# Nanobody replacements against a DUF721 protein

The target is a DUF721 domain-containing protein from unclassified Candidatus Gracilibacteria.

Target sequence: MKIGAGKLFQGREDVVIKSILWNTVIEVFNTEKNIDVTPYLISVRLNAKVIFVKTTNPLINTELLLLDQKIKKLFSEKLKKVGIVFYDFEVKYI

Starting nanobody, numbered sequentially along the chain: QVQLVETGGGLVQPGGSLRLSCTASGFPLSVFAVTWYRQAPGKQRELVAVIYTTGDRTNYTDSVRGRFTISRDNTKNMVYLQMNSLKPEDTAVYYCNVPYPNSWGQGTQVTVSS

Co-folded model of the target and the binder:
Amino acid sequence: MKIGAGKLFQGREDVVIKSILWNTVIEVFNTEKNIDVTPYLISVRLNAKVIFVKTTNPLINTELLLLDQKIKKLFSEKLKKVGIVFYDFEVKYI
Amino acid sequence: QVQLVETGGGLVQPGGSLRLSCTASGFPLSVFAVTWYRQAPGKQRELVAVIYTTGDRTNYTDSVRGRFTISRDNTKNMVYLQMNSLKPEDTAVYYCNVPYPNSWGQGTQVTVSS
């Protein structure tokens, strides 16, 4: 589904946080595995300080868990670049 | 919503060049992989090129490799597609995109014709 041009996400840091994590997962997986993981990603959900990444199967979850520290590192660097304060978080792959 | 705006399209003769530009309103592209797609009339949108945030990683579809170059300038919040040696087959509307939330703008028309 495509979403047309919309409002700026001023004051909507949770949407930006989810978008940055989604893109970080894709980038890290490409860098480390030379695979486009996009077809295997279903959703990213934020609940307080926990980010849930839902995927199509447990094997992808295992691979993401192995990359978790690299994902978190790049994610945090990107958050700093955009001025979002978000720390002491967990990522769960489900 | 991230709003992406494409510019730089036009009419050009075969063998010519164009540079397309992509920017985002209120959102720094420096933290996203950015992809150029194109769509010719009656065809599905196809990937052309991608640039990742680690600035030396790019990929291209085979039909444009060696002729097109994707690049970025984070200080201007811009991503570019330099298109050289253009062919009639490159005629399409070109779109830039970030994977999530996967928003699409109007695109920019490139027409390669004598």

All structures and effects of sequence changes described here are computed predictions, not measurements.

## 1. Y100L

Does the Y100L candidate bind more or less avidly than the starting design?

Prediction: Far less avidly. In CDR3, Tyr100 rests against target Ser19 and Trp22, with a backbone hydrogen bond to Ser19. The leucine candidate has no reliable modelled placement, suggesting that this design depends on the aromatic ring.

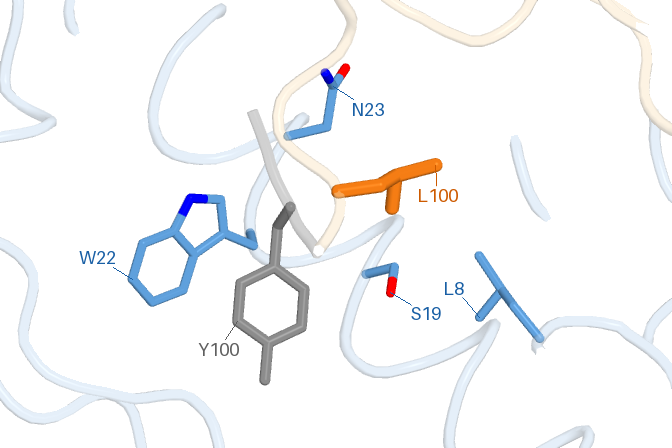
Y100L near target Ser19, Trp22 and Asn23, with the old side chain gray, the new one orange and target residues blue. These views use one predicted model apiece and draw its polar contacts as dashes; the text follows the consensus of the predictions, so the two can differ.

## 2. V31L

Is V31L, in CDR1, harmful or helpful?

Prediction: Very harmful, apparently. Val31 nestles against target Lys78, Lys81 and Val82, and its backbone hydrogen-bonds to Lys78. With leucine, no convincing complex emerges. The longer side chain may not fit this spot.

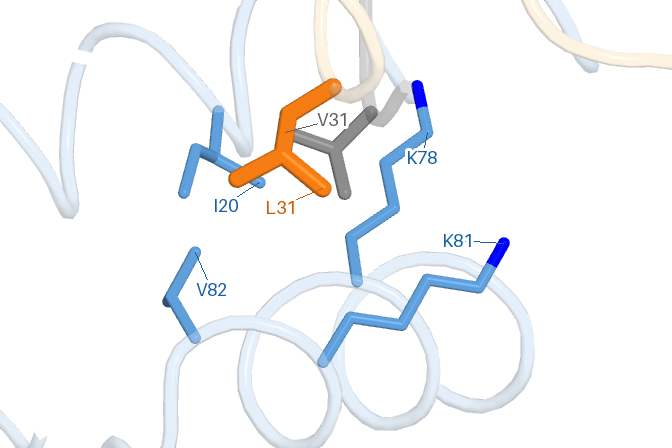
V31L beside target Ile20, Lys78, Lys81 and Val82.

## 3. T53Y

Does T53Y, in CDR2, make the nanobody stickier to the target?

Prediction: Yes, much stickier. Thr53 hydrogen-bonds to target Glu27 and touches Lys78. Tyrosine gives up the Glu27 bonds but lies along target Leu74, Lys78 and Lys81, hydrogen-bonding to Glu77 and Lys81. Its ring probably suits the lysines' nonpolar stems while its hydroxyl reaches polar partners. Although binder Tyr52 loses contacts, T53Y is carried forward.

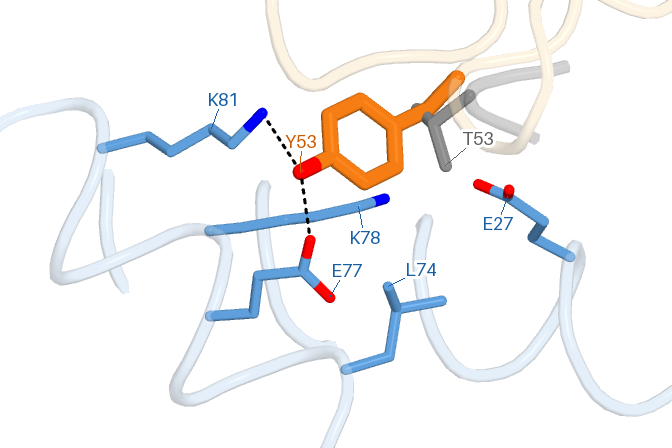
T53Y among target Glu27, Leu74, Glu77, Lys78 and Lys81.

## 4. P28T

Does P28T make the association with the target less stable?

Prediction: Yes, less stable than with the best design so far. CDR1's Pro28 meets a hydrophobic cluster of target Phe9, Val16 and Val82, whereas threonine reaches only Val82. Proline's rigid, nonpolar ring seems the better match.

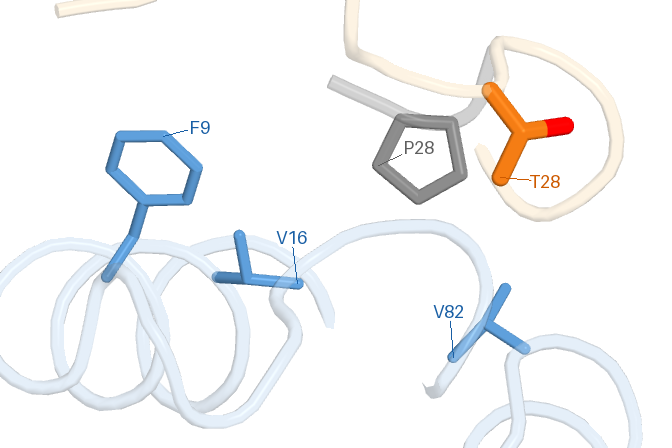
P28T near target Phe9, Val16 and Val82.

## 5. G26R and P101T

Does a candidate with G26R and P101T bind more or less avidly than the best design so far?

Prediction: Less avidly. CDR1's Gly26 only grazes the target, but arginine presses against target Arg12, bringing positive charges together. In CDR3, proline and threonine at 101 both just brush target Ser19. Repulsion is plausible, though either replacement could be responsible.

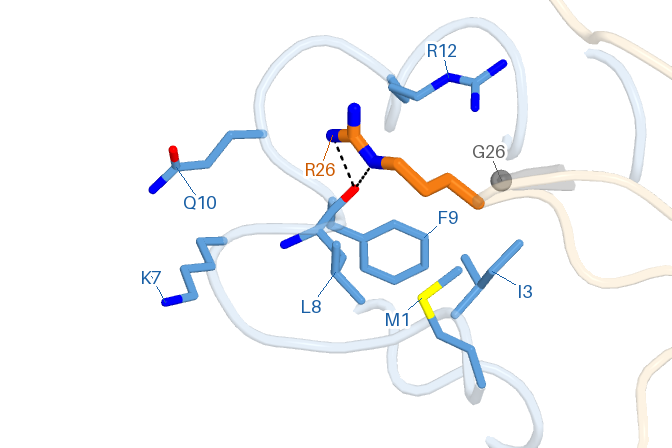
G26R near target Lys7, Phe9 and Arg12.

## 6. A33I

Is A33I, in CDR1, harmful or helpful?

Prediction: Helpful, apparently. Ala33 makes no lasting contact. Isoleucine reaches Ile26 and Glu27 on a target helix, and its backbone hydrogen-bonds to target Asn23. Binder Tyr52 regains its contacts with Glu27 and Asn30, and Tyr53 forms a backbone bond to Glu27. Filling this gap seems to seat CDR2 as well. A33I joins T53Y.

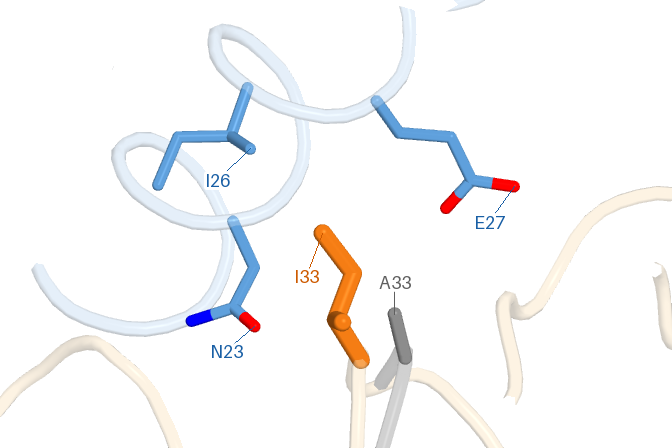
A33I against target Asn23, Ile26 and Glu27.

## 7. Y100L

With T53Y and A33I in place, does Y100L make the nanobody stickier?

Prediction: No, less sticky. Leucine keeps contact with target Ser19 and Trp22 but loses tyrosine's reach to Lys18 and Val44, along with the backbone bond to Ser19. The penalty is milder than before, perhaps because the other loops now hold the complex together.

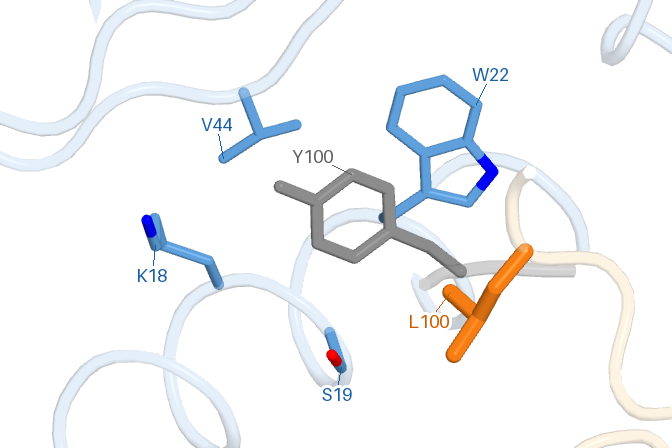
Y100L among target Lys18, Ser19, Trp22 and Val44.

## 8. I33N

Does I33N make the association less stable?

Prediction: Yes, far less stable. Asparagine only skims target Asn23 and Glu27, losing isoleucine's contact with Ile26 and its backbone bond. The CDR2 contacts that came with isoleucine also vanish. Similar size is apparently insufficient when the side chain is polar.

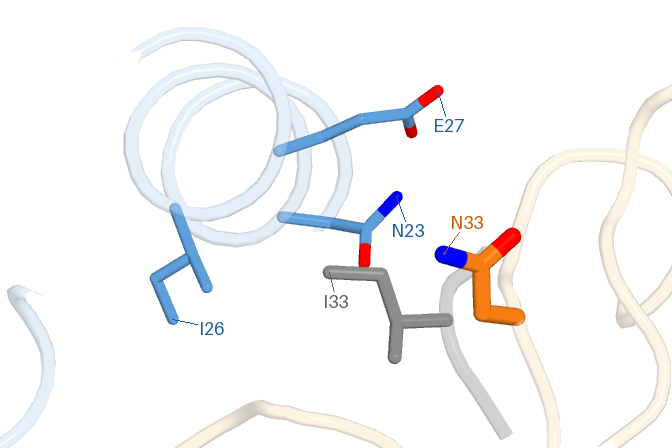
I33N beside target Asn23, Ile26 and Glu27.

## 9. Y53W

Does the Y53W candidate bind more or less avidly than the best design so far?

Prediction: Less avidly. Tryptophan retains the backbone bond to target Glu27 and still covers Leu74 and Lys78, but it loses Lys81 and the hydrogen bond to Glu77. A larger ring seems unable to substitute for tyrosine's shape and hydroxyl tip.

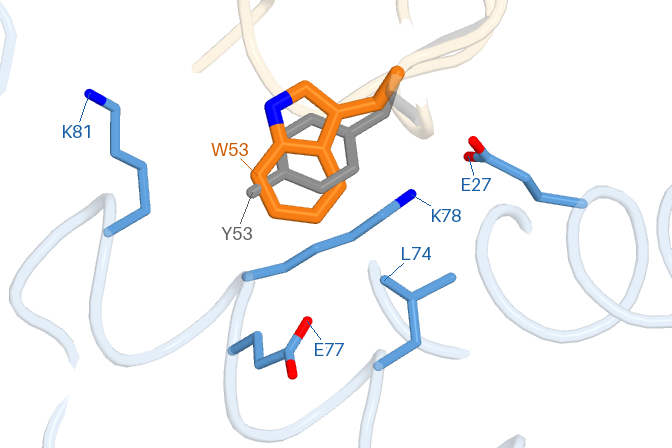
Y53W among target Glu27, Leu74, Glu77, Lys78 and Lys81.

## 10. I33P

Is I33P harmful or helpful?

Prediction: Very harmful, apparently. Proline touches target Asn23 but misses Ile26 and Glu27, and isoleucine's backbone bond to Asn23 disappears. Though nonpolar, proline has a short reach and no backbone NH, both of which may matter here.

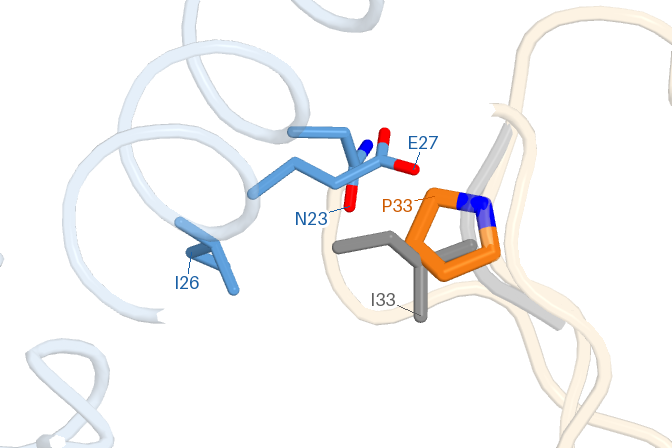
I33P near target Asn23, Ile26 and Glu27.

## 11. I33S

Does I33S make the nanobody stickier?

Prediction: No, much less sticky. Serine loses isoleucine's contacts with target Asn23 and Ile26 and scarcely reaches Glu27. As with asparagine, binder Tyr52 loses its hold on target Glu27 and Asn30. The series suggests that position 33 needs both reach and hydrophobicity.

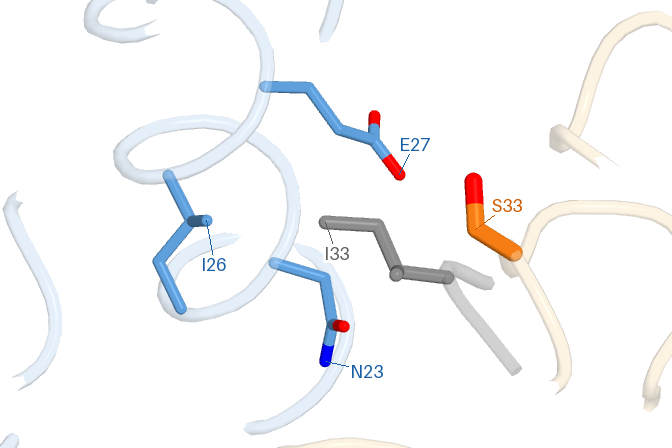
I33S near target Asn23, Ile26 and Glu27.

## 12. F32Y and Y100V

Do F32Y and Y100V together make the association less stable?

Prediction: Yes, far less stable, with no dependable binding arrangement. CDR1's Phe32 sits against target Ser19, Ile20 and Asn23, where an added hydroxyl might be crowded. Valine at 100 removes the ring spanning target Lys18, Ser19, Trp22 and Val44. Their separate effects are unknown.

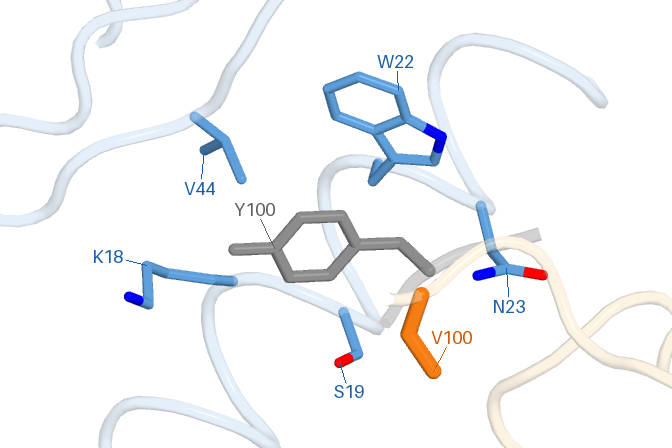
Y100V, superimposed on the earlier design's pose, near target Lys18, Ser19, Trp22 and Val44.

## 13. P28M and F32H

Does a candidate with P28M and F32H bind more or less avidly than the best design so far?

Prediction: Far less avidly, and its position on the target is uncertain. Methionine puts a flexible chain where proline meets target Phe9, Val16 and Val82. Histidine puts a smaller, more polar ring where phenylalanine meets target Ile20. Either could unsettle CDR1.

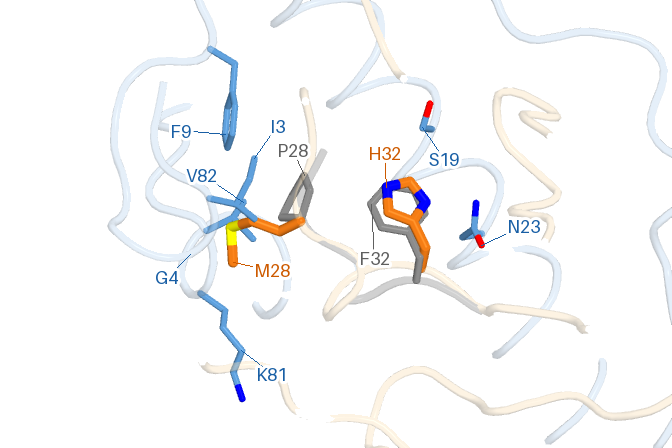
P28M and F32H, superimposed on the earlier design's pose, near target Phe9, Ser19, Asn23 and Val82.

## 14. V31E and Y53Q

Is the combination of V31E and Y53Q harmful or helpful?

Prediction: Very harmful, apparently, leaving no credible modelled complex. Target Lys78 and Lys81 might seem to invite glutamate, but Val31 also touches hydrophobic Ile20 and Val82, where burying a charge could be costly. Glutamine removes the ring lying along target Leu74 and those lysines. The loss cannot be assigned to either replacement alone.

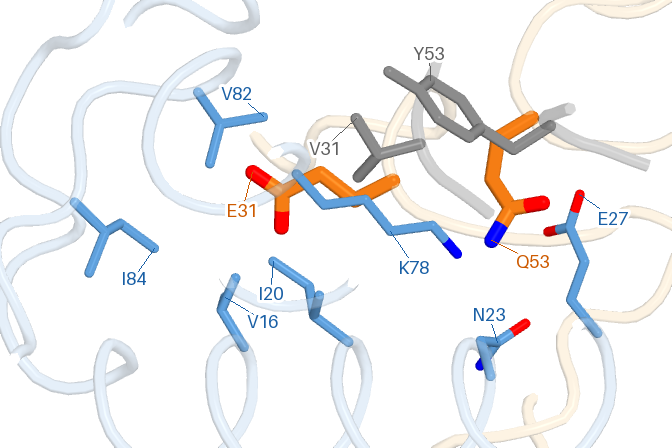
V31E and Y53Q, superimposed on the earlier design's pose, near target Ile20, Glu27, Lys78 and Val82.

## 15. F27L and T54V

Do F27L and T54V together make the nanobody stickier?

Prediction: Yes, stickier. In CDR2, valine loses threonine's side-chain hydrogen bond to target Glu27 but keeps the backbone bond and settles against Glu27 and Leu74. In CDR1, leucine merely brushes target Ser19, which Phe27 rests on. The added nonpolar contact at 54 may explain the gain, but neither replacement is tested alone. Both are carried forward.

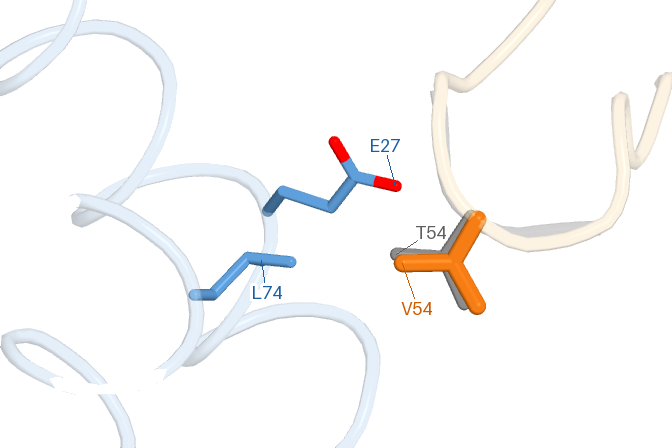
T54V beside target Glu27 and Leu74.

## 16. P101A

Does P101A make the association less stable?

Prediction: Yes, far less stable. Pro101 hardly touches target Ser19, and alanine makes no persistent contact, so contacts do not explain a loss this large. Proline may help hold CDR3 in shape.

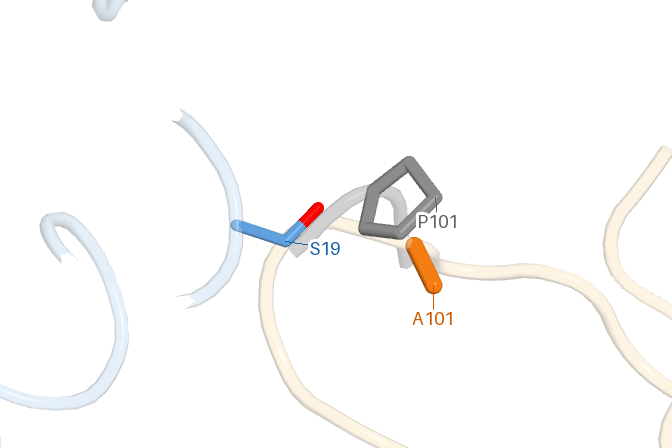
P101A near target Ser19.

## 17. Y52T

Does the Y52T candidate bind more or less avidly than the best design so far?

Prediction: Less avidly. CDR2's Tyr52 lies against target Glu27 and Asn30, while threonine only grazes Glu27. It keeps a hydroxyl but is probably too short to cover this part of the helix.

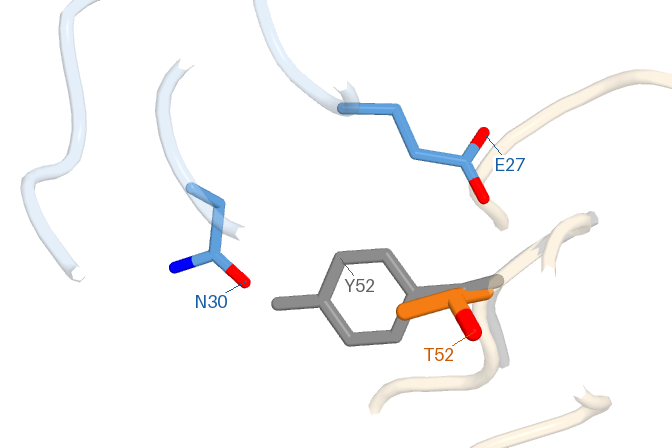
Y52T near target Glu27 and Asn30.

## Which design is best overall?

The candidate from trial 15 carries F27L, A33I, T53Y and T54V. It has a confidently modelled interface and is predicted to bind far better than the starting design.

Final sequence: QVQLVETGGGLVQPGGSLRLSCTASGLPLSVFIVTWYRQAPGKQRELVAVIYYVGDRTNYTDSVRGRFTISRDNTKNMVYLQMNSLKPEDTAVYYCNVPYPNSWGQGTQVTVSS

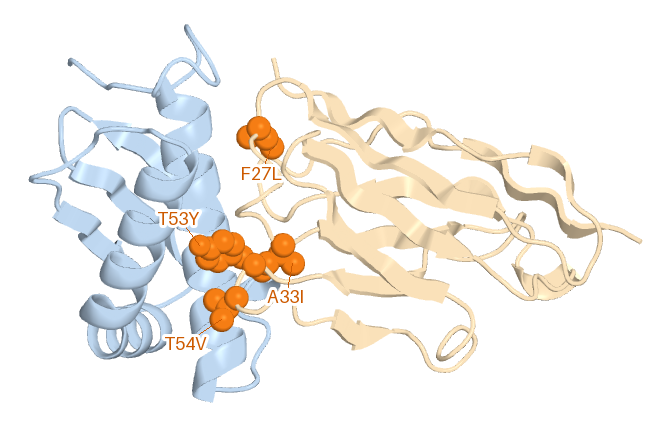
The final complex, with the target pale blue, the nanobody pale orange and side chains that differ from the start as orange spheres.

## What does this target want from a binder?

The predictions favor close nonpolar and aromatic contact with the target's helical stretches from Val16 to Asn30 and from Leu74 to Val82, supported by backbone hydrogen bonds to Asn23, Glu27 and Lys78.

In CDR1, they favor proline at 28, compact valine at 31 and hydrophobic isoleucine at 33, with Phe32 retained against target Ile20. In CDR2, they favor tyrosines at 52 and 53, the latter bonding to target Glu77. Val54 is favored as part of a pair with Leu27. In CDR3, they favor tyrosine at 100 against target Trp22, followed by proline at 101. Binder Arg57 and Pro99 also make contacts but are untested.

They disfavor small or polar residues or proline at 33, leucine at 31, tryptophan at 53, and removal of the rings at 28, 52, 100 or 101. More tentatively, since the evidence comes from paired replacements, they argue against a charge at 31, a more polar ring at 32 and a positive charge near target Arg12.